# Minibinder variants against an Aeromonas PD-(D/E)XK nuclease domain-containing protein

Target, a PD-(D/E)XK nuclease domain-containing protein from Aeromonas: MQYTLDGFEAPPELSTEEEKSNQQLQTKIRGILEEFKYAEGNNLAIPKTFKTRVPYEDLYGLKAFSAFVINHPLDGLTRVEPHQQQVSGSVDRKFPFFLQSAHKAPEPNVIILIEGQGHKKAAFEWLKFEATKCAEKNIKCYDLAEFTLWL

Starting binder: MKEGLEGEELELYEKFERIILHLRHQFFMNLSNFKEALSETAEKLTKEEKEFFLEVLDDVARVRGWDLTPGGDEEIAKKYVEKALQ

The predicted pose of the binder on its target:
Amino acid sequence: MQYTLDGFEAPPELSTEEEKSNQQLQTKIRGILEEFKYAEGNNLAIPKTFKTRVPYEDLYGLKAFSAFVINHPLDGLTRVEPHQQQVSGSVDRKFPFFLQSAHKAPEPNVIILIEGQGHKKAAFEWLKFEATKCAEKNIKCYDLAEFTLWL
Amino acid sequence: MKEGLEGEELELYEKFERIILHLRHQFFMNLSNFKEALSETAEKLTKEEKEFFLEVLDDVARVRGWDLTPGGDEEIAKKYVEKALQ
Repeated sequence: MQYTLDGFEAPPELSTEEEKSNQQLQTKIRGILEEFKYAEGNNLAIPKTFKTRVPYEDLYGLKAFSAFVINHPLDGLTRVEPHQQQVSGSVDRKFPFFLQSAHKAPEPNVIILIEGQGHKKAAFEWLKFEATKCAEKNIKCYDLAEFTLWL
Repeated sequence: MKEGLEGEELELYEKFERIILHLRHQFFMNLSNFKEALSETAEKLTKEEKEFFLEVLDDVARVRGWDLTPGGDEEIAKKYVEKALQ
């Protein structure tokens, strides 16, 4: 028993569970960055640095925050937007939306990071292929293992 | 609804439409961003503006074909917005 039409309350854990899952993924990413000797700081001009909660204007011209911006030693400034795939695979339906957002991001490089066992291989491959079509910036779709190899 | 508006009401509709689309976007992209933007919107709007915002929300969801199936993401996001602005 999750919802009723007029008495709808979000299940107490729905936004909390999704938020926890996303926080856990971000914690993993931070740990990986630190293991590879990336330093958190406000000065992203130095290679092997990163910053979290970086402000930007989204595609509607309104303020939002990225999860990570890193200065990769070879690729330079790269926005990383992590998404934890739920078991149901519902994130696949959002992939075109992630591409639209990445296209408008201010950084010249964007990684759409998809983690979790629920995504379908075909949808993930579609996203990887579609990401290569942007001429104005470098958009990549990685899972966590691929992200780690790229570092 | 939009077609029947002119002048300042049309400008307000379009402003609220941008905020509504931003809220939906951030619900998909980053729930923390969604919660922050929604709280900021609720804090800044007068009671009269909240009433109009909710009318615009209904119209935007209809015109843009949001999936309001119970339990779907757009339905949940819309319910959160409604709760915050009531």

All structures were modelled and all binding effects predicted from those models, not measured.

## Mutant 1: p.Gly71Val

Binder Gly71, in a loop, had no stable target contact. Valine there seemed inconsequential for predicted binding, so the starting design was retained. Val71 lay against target Arg93, apparently to little benefit.

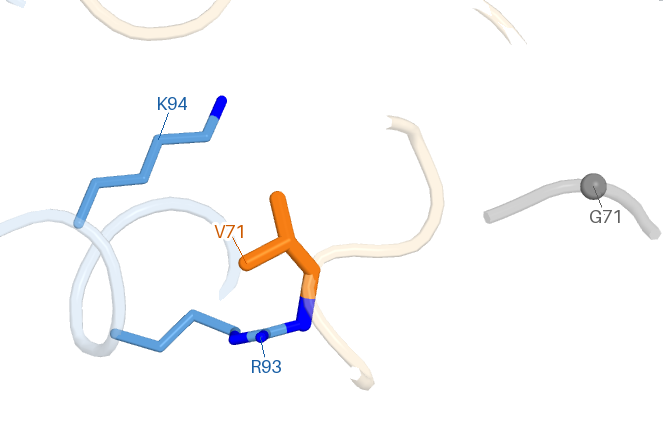
The p.Gly71Val edit near target Arg93 and Lys94, with the old residue gray, the new orange and the target's blue. The close-ups each come from a single predicted structure, whose polar contacts are dashed; the discussion ignores those that don't recur across predictions.

## Mutant 2: p.Lys35His

Binder Lys35, in helix 2, formed a salt bridge with target Glu19. Predicted binding after the edit was far weaker, and lysine stayed. The mutant could not be placed reliably, probably because histidine, shorter and mostly uncharged, could not replace that charge pair.

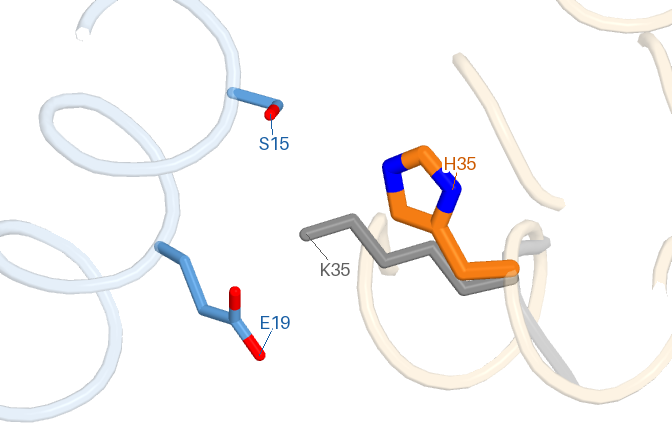
The p.Lys35His edit overlaid on the earlier pose, beside target Ser15 and Glu19.

## Mutant 3: p.Phe28Tyr

Binder Phe28, in helix 1, rested against target Lys94 and Phe97. Once the edit was made, the modelled interaction was about as strong as before, and phenylalanine stayed. Tyr28 kept both partners, suggesting that its hydroxyl added little. Elsewhere, binder Tyr80 lost its hydrogen bond to target Ser15.

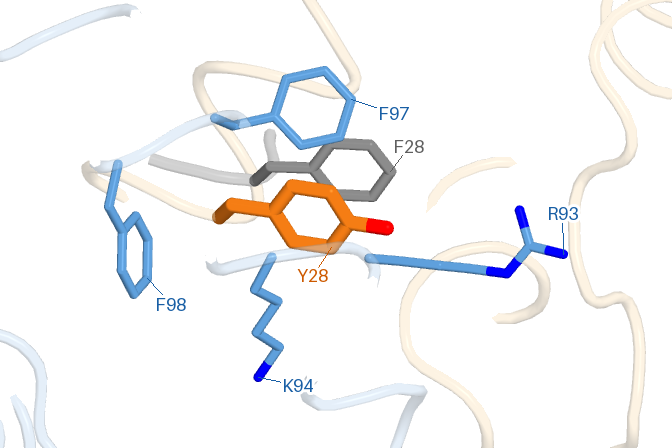
The p.Phe28Tyr edit among target Arg93, Lys94, Phe97 and Phe98.

## Mutant 4: p.Asn33Ala

Binder Asn33, in helix 2, touched target Phe65 and hydrogen-bonded to its backbone. Swapped into the best design so far, alanine severely impaired predicted binding and was dropped. No dependable pose emerged, plausibly because a methyl group cannot supply that hydrogen bond.

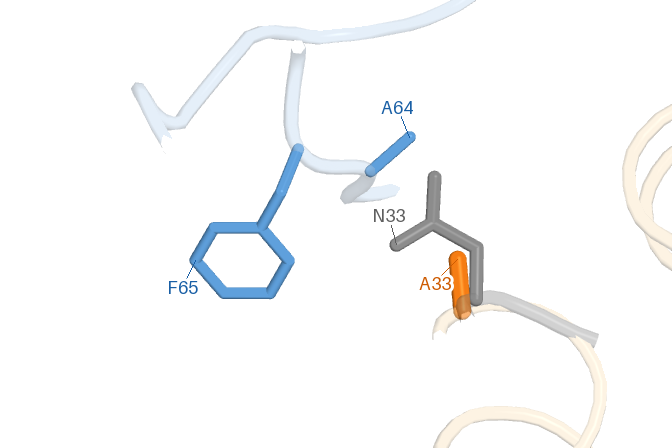
The p.Asn33Ala edit overlaid on the earlier pose, beside target Ala64 and Phe65.

## Mutant 5: p.Leu31Ile

Binder Leu31, in helix 2, leaned on target Glu19. When isoleucine was put in, predicted affinity rose, and the edit was carried forward. Ile31 touched the same residue, so the contacts did not explain the gain, though its different branching may have fitted better.

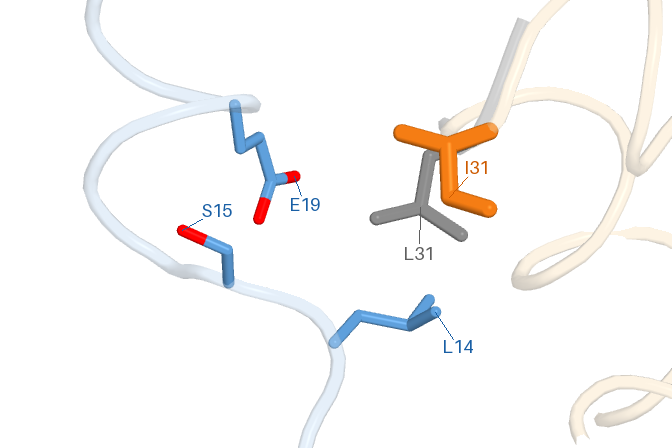
The p.Leu31Ile edit near target Leu14, Ser15 and Glu19.

## Mutant 6: p.His22Phe/p.Met29Leu

In binder helix 1, His22 hydrogen-bonded to target Asp58 and touched Tyr60 and Leu62, while Met29 met target Phe98 and Ser101. The pair of edits seemed highly unfavorable to predicted binding and was discarded. The binder's placement became uncertain. Phenylalanine could not hydrogen-bond to Asp58, but either edit could have contributed.

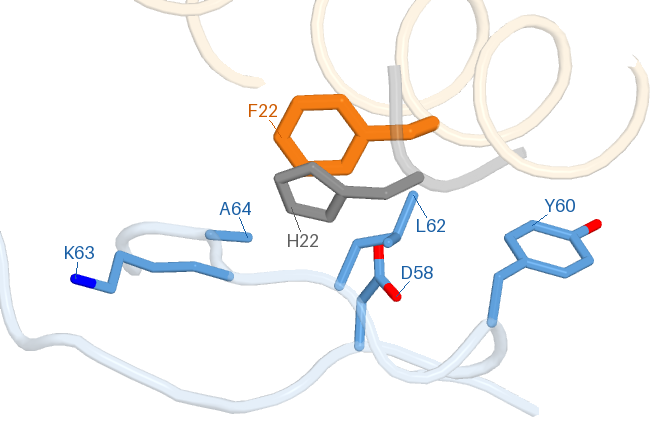
The p.His22Phe edit near target Asp58, Tyr60 and Leu62.

## Mutant 7: p.Asp73Gln

Binder Asp73, in helix 4, formed a salt bridge with target Arg93. Computed binding after the edit was weaker, so aspartate remained. Gln73 lay against target Lys94, and binder Asp67 paired with Arg93 instead, which apparently did not make up for the lost charge.

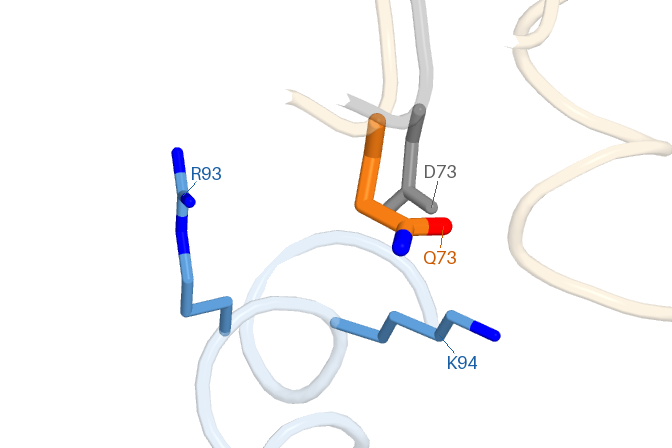
The p.Asp73Gln edit beside target Arg93 and Lys94.

## Mutant 8: p.Met29Gln

Binder Met29 sat against target Phe98 and Ser101. Once glutamine replaced it, the predicted interaction was badly undermined, and the edit was rejected. No reliable pose was found, perhaps because a polar amide suited the surface around Phe98 poorly.

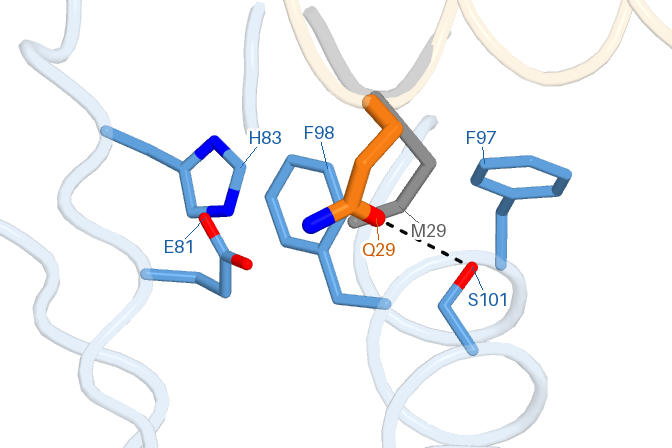
The p.Met29Gln edit near target His83, Phe98 and Ser101.

## Mutant 9: p.His25Asn/p.Glu36Phe

Binder His25, in helix 1, touched target Leu59, Tyr60 and Phe97, while binder Glu36, in helix 2, paired with target Arg53. Swapped in together, the edits greatly impaired modelled binding, and neither was kept. The pose was unresolved. Losing the ring, the salt bridge or both could have been responsible.

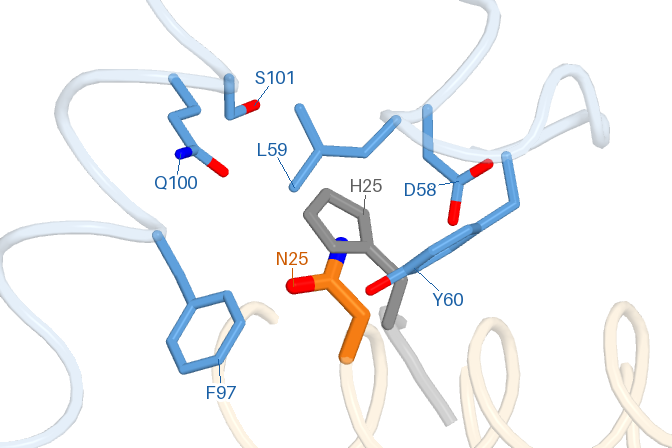
The p.His25Asn edit near target Leu59, Tyr60 and Phe97.

## Mutant 10: p.Asn33Tyr

Binder Asn33 contacted target Ala64 and Phe65, hydrogen-bonding to the latter's backbone. When tyrosine was put in, predicted affinity fell, so asparagine stayed. The binder adopted a different pose, with Tyr33 against target His119. Together with the alanine result, this suggested that the site favored a compact hydrogen-bonding group.

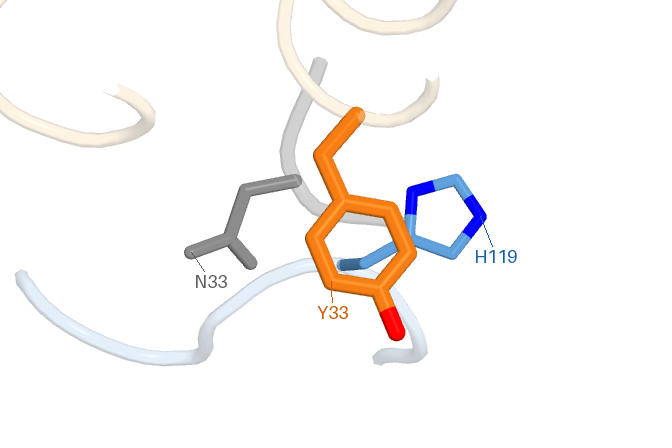
The p.Asn33Tyr edit beside target His119, with the old binder overlaid on the new pose.

## Mutant 11: p.Phe28Tyr/p.Asn30Asp

Binder Phe28 met target Lys94 and Phe97, and binder Asn30, in a loop, grazed target Phe65. The edits seemed unfavorable to computed binding and were dropped. The pose changed, leaving neither new residue in stable contact. Tyr28 had been tolerated earlier, which cast suspicion on the charge of Asp30, although that edit was never tested alone.

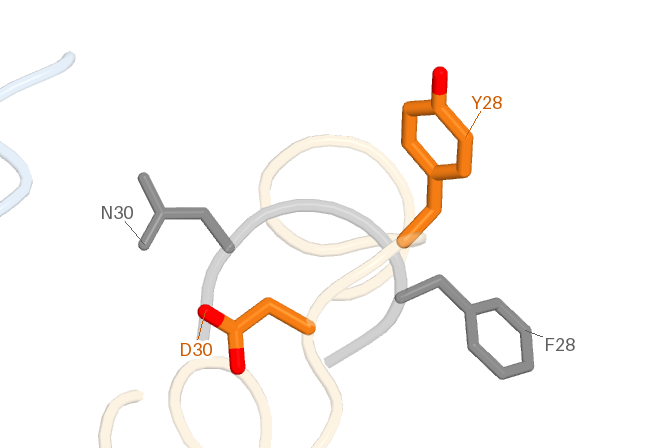
The p.Phe28Tyr/p.Asn30Asp edits in the new pose, with no target residue near enough to draw.

## Mutant 12: p.Phe28Met

The ring of binder Phe28 lay against target Lys94 and Phe97. Predicted binding after the edit was stronger, making this the best design so far. Met28 kept both partners, and binder Ser32 gained a hydrogen bond to target Glu19. A flexible nonpolar chain may have let the binder settle more closely.

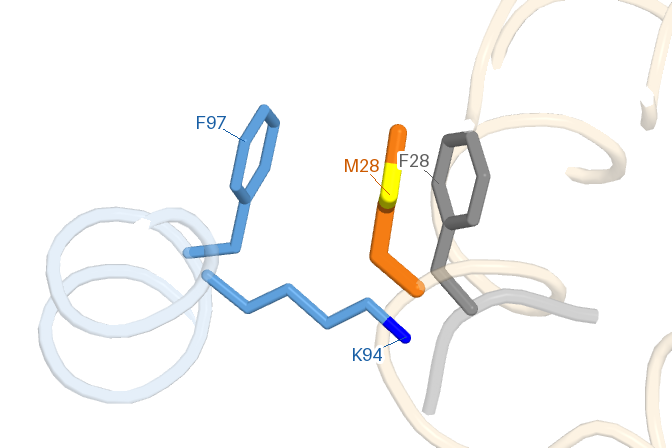
The p.Phe28Met edit beside target Lys94 and Phe97.

## Mutant 13: p.Met29Leu

Binder Met29 still contacted target Phe98 and Ser101. Once the edit was made, the modelled interaction was sharply undermined, and methionine stayed. Leu29 reached the same residues, but the pose shifted and binder Arg18 lost its hydrogen bond to the backbone of target Tyr60. The cost may have come from that shift in this particular design.

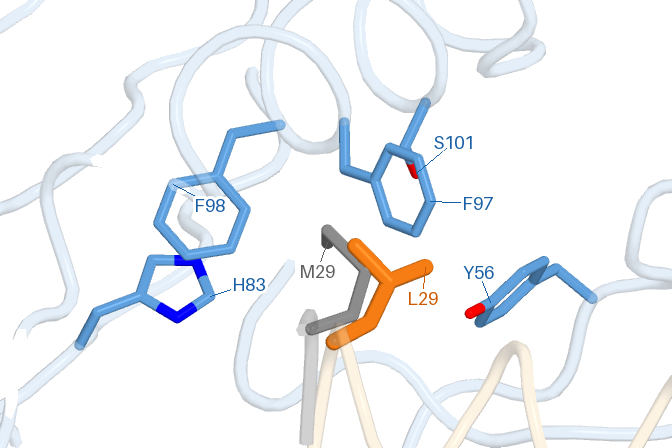
The p.Met29Leu edit near target His83, Phe98 and Ser101.

## Mutant 14: p.Tyr80Glu

Binder Tyr80, in helix 4, only brushed target Pro12 and Glu13. Swapped into the best design so far, glutamate boosted predicted binding and was kept. Glu80 made no persistent target contact in this model, leaving the gain unexplained.

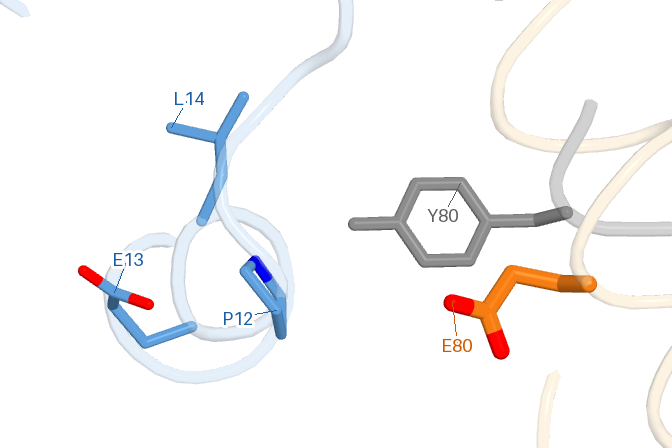
The p.Tyr80Glu edit near target Pro12, Glu13 and Leu14.

## Mutant 15: p.His22Lys

Binder His22 hydrogen-bonded to target Asp58 and nestled against Tyr60 and Leu62. When lysine was put in, predicted affinity fell steeply, so histidine remained. The mutant had no trustworthy pose. A positive charge near Asp58 was apparently no substitute for a ring that could both pack and hydrogen-bond.

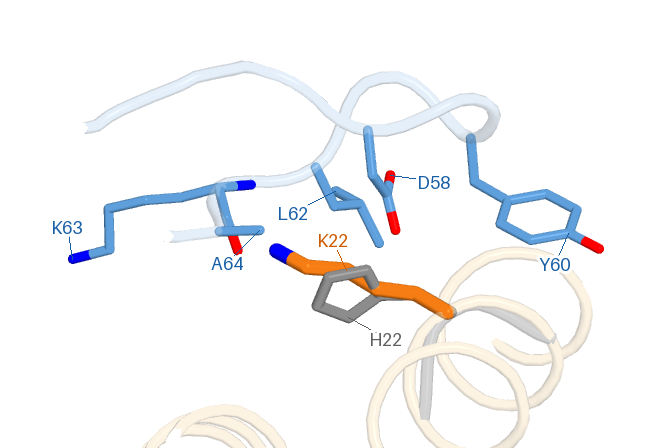
The p.His22Lys edit overlaid on the earlier pose, near target Asp58, Tyr60 and Leu62.

## Mutant 16: p.Met29Leu/p.Trp66Phe

Binder Met29 touched target Phe98 and Ser101, whereas binder Trp66, in a loop, had no lasting target contact. Together the edits seemed favorable to predicted binding, and both were carried forward.

Leu29 kept methionine's partners, and Phe66 gained none. Binder His25 picked up contact with target Gln100 and a hydrogen bond to the Phe97 backbone, while binder Gln26 lost its bond to target Asp58. Phe66 may have helped the binder accommodate leucine, but Glu80 had also arrived since leucine was tried alone.

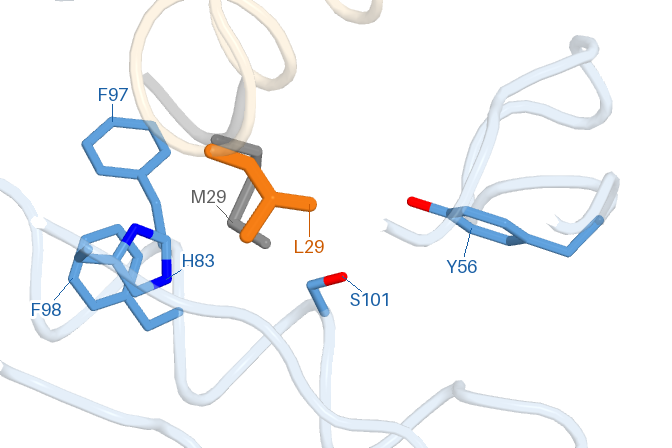
The p.Met29Leu edit among target Phe97, Phe98 and Ser101.

## Mutant 17: p.Ile31Gly/p.Phe66Trp

Binder Ile31 rested on target Ser15 and Glu19, while binder Phe66 lacked a regular target partner. Computed binding after the edits was weaker, and both were discarded.

Neither new residue held a target contact. Binder His25 exchanged target Phe97 and Gln100 for Asp58, and binder Gln26 and Asp73 regained their bonds to target Asp58 and Arg93, respectively. Glycine could have cost packing and helix stability, or tryptophan could have suited Leu29 poorly.

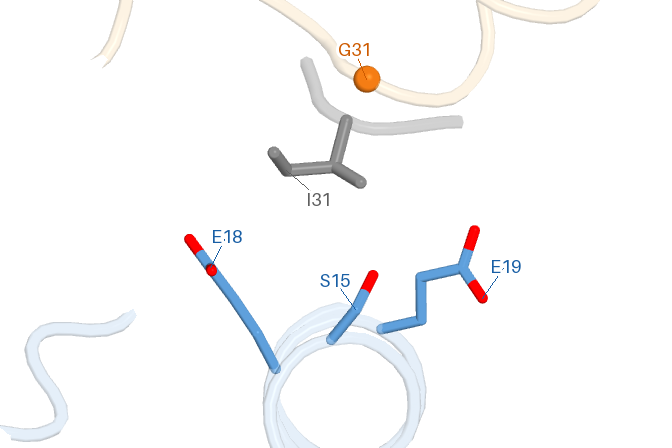
The p.Ile31Gly edit near target Ser15, Glu18 and Glu19.

## Mutant 18: p.Met28Tyr/p.Lys83Arg

Binder Met28 contacted target Lys94 and Phe97, and binder Lys83, in helix 4, skimmed target Pro12. Once the edits were made, the predicted interaction was undermined, and neither was kept. Tyr28 retained both partners, Arg83 grazed target Glu13 and Leu14, and binder His25 lost its hydrogen bond to the target Phe97 backbone. This fitted a preference for methionine at position 28, although Arg83 may have contributed.

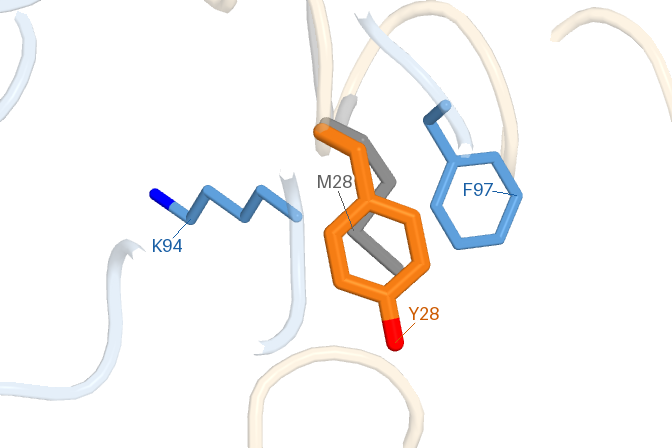
The p.Met28Tyr edit beside target Lys94 and Phe97.

## The best design and what the predictions favored

Mutant 16, carrying p.Phe28Met/p.Met29Leu/p.Leu31Ile/p.Trp66Phe/p.Tyr80Glu, ranked best overall, with predicted binding far better than the starting design's.

Final binder: MKEGLEGEELELYEKFERIILHLRHQFMLNISNFKEALSETAEKLTKEEKEFFLEVLDDVARVRGFDLTPGGDEEIAKKEVEKALQ

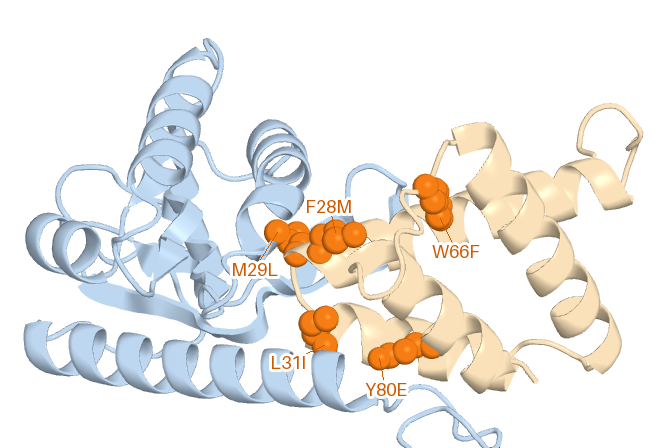
The final complex, with the target pale blue, the binder pale orange and side chains that differ from the start as orange spheres.

Binder helices 1 and 2 carried most of the modelled interface. In helix 1, the predictions favored His22, a hydrogen-bonding ring against target Asp58, Tyr60 and Leu62, and flexible, nonpolar Met28 against target Lys94 and Phe97. Position 29 suited a nonpolar chain facing target Phe98, although leucine was favored only in a binder that also had Phe66 and Glu80.

In helix 2, they favored Ile31 against target Ser15 and Glu19, the small amide of Asn33 at the target Phe65 backbone, and positively charged Lys35 opposite target Glu19. Binder His25, spanning target Tyr60 and Phe97, and binder Glu36, paired with target Arg53, also looked worth keeping, though they were only changed together. Aspartate outranked glutamine at binder position 73, yet in the final model it sat near the like charge of target Glu18, so its role was less certain.

The predictions argued most strongly against replacing binder His22 with lysine, stripping the amide from Asn33, removing the charge of Lys35, or putting a polar amide at position 29.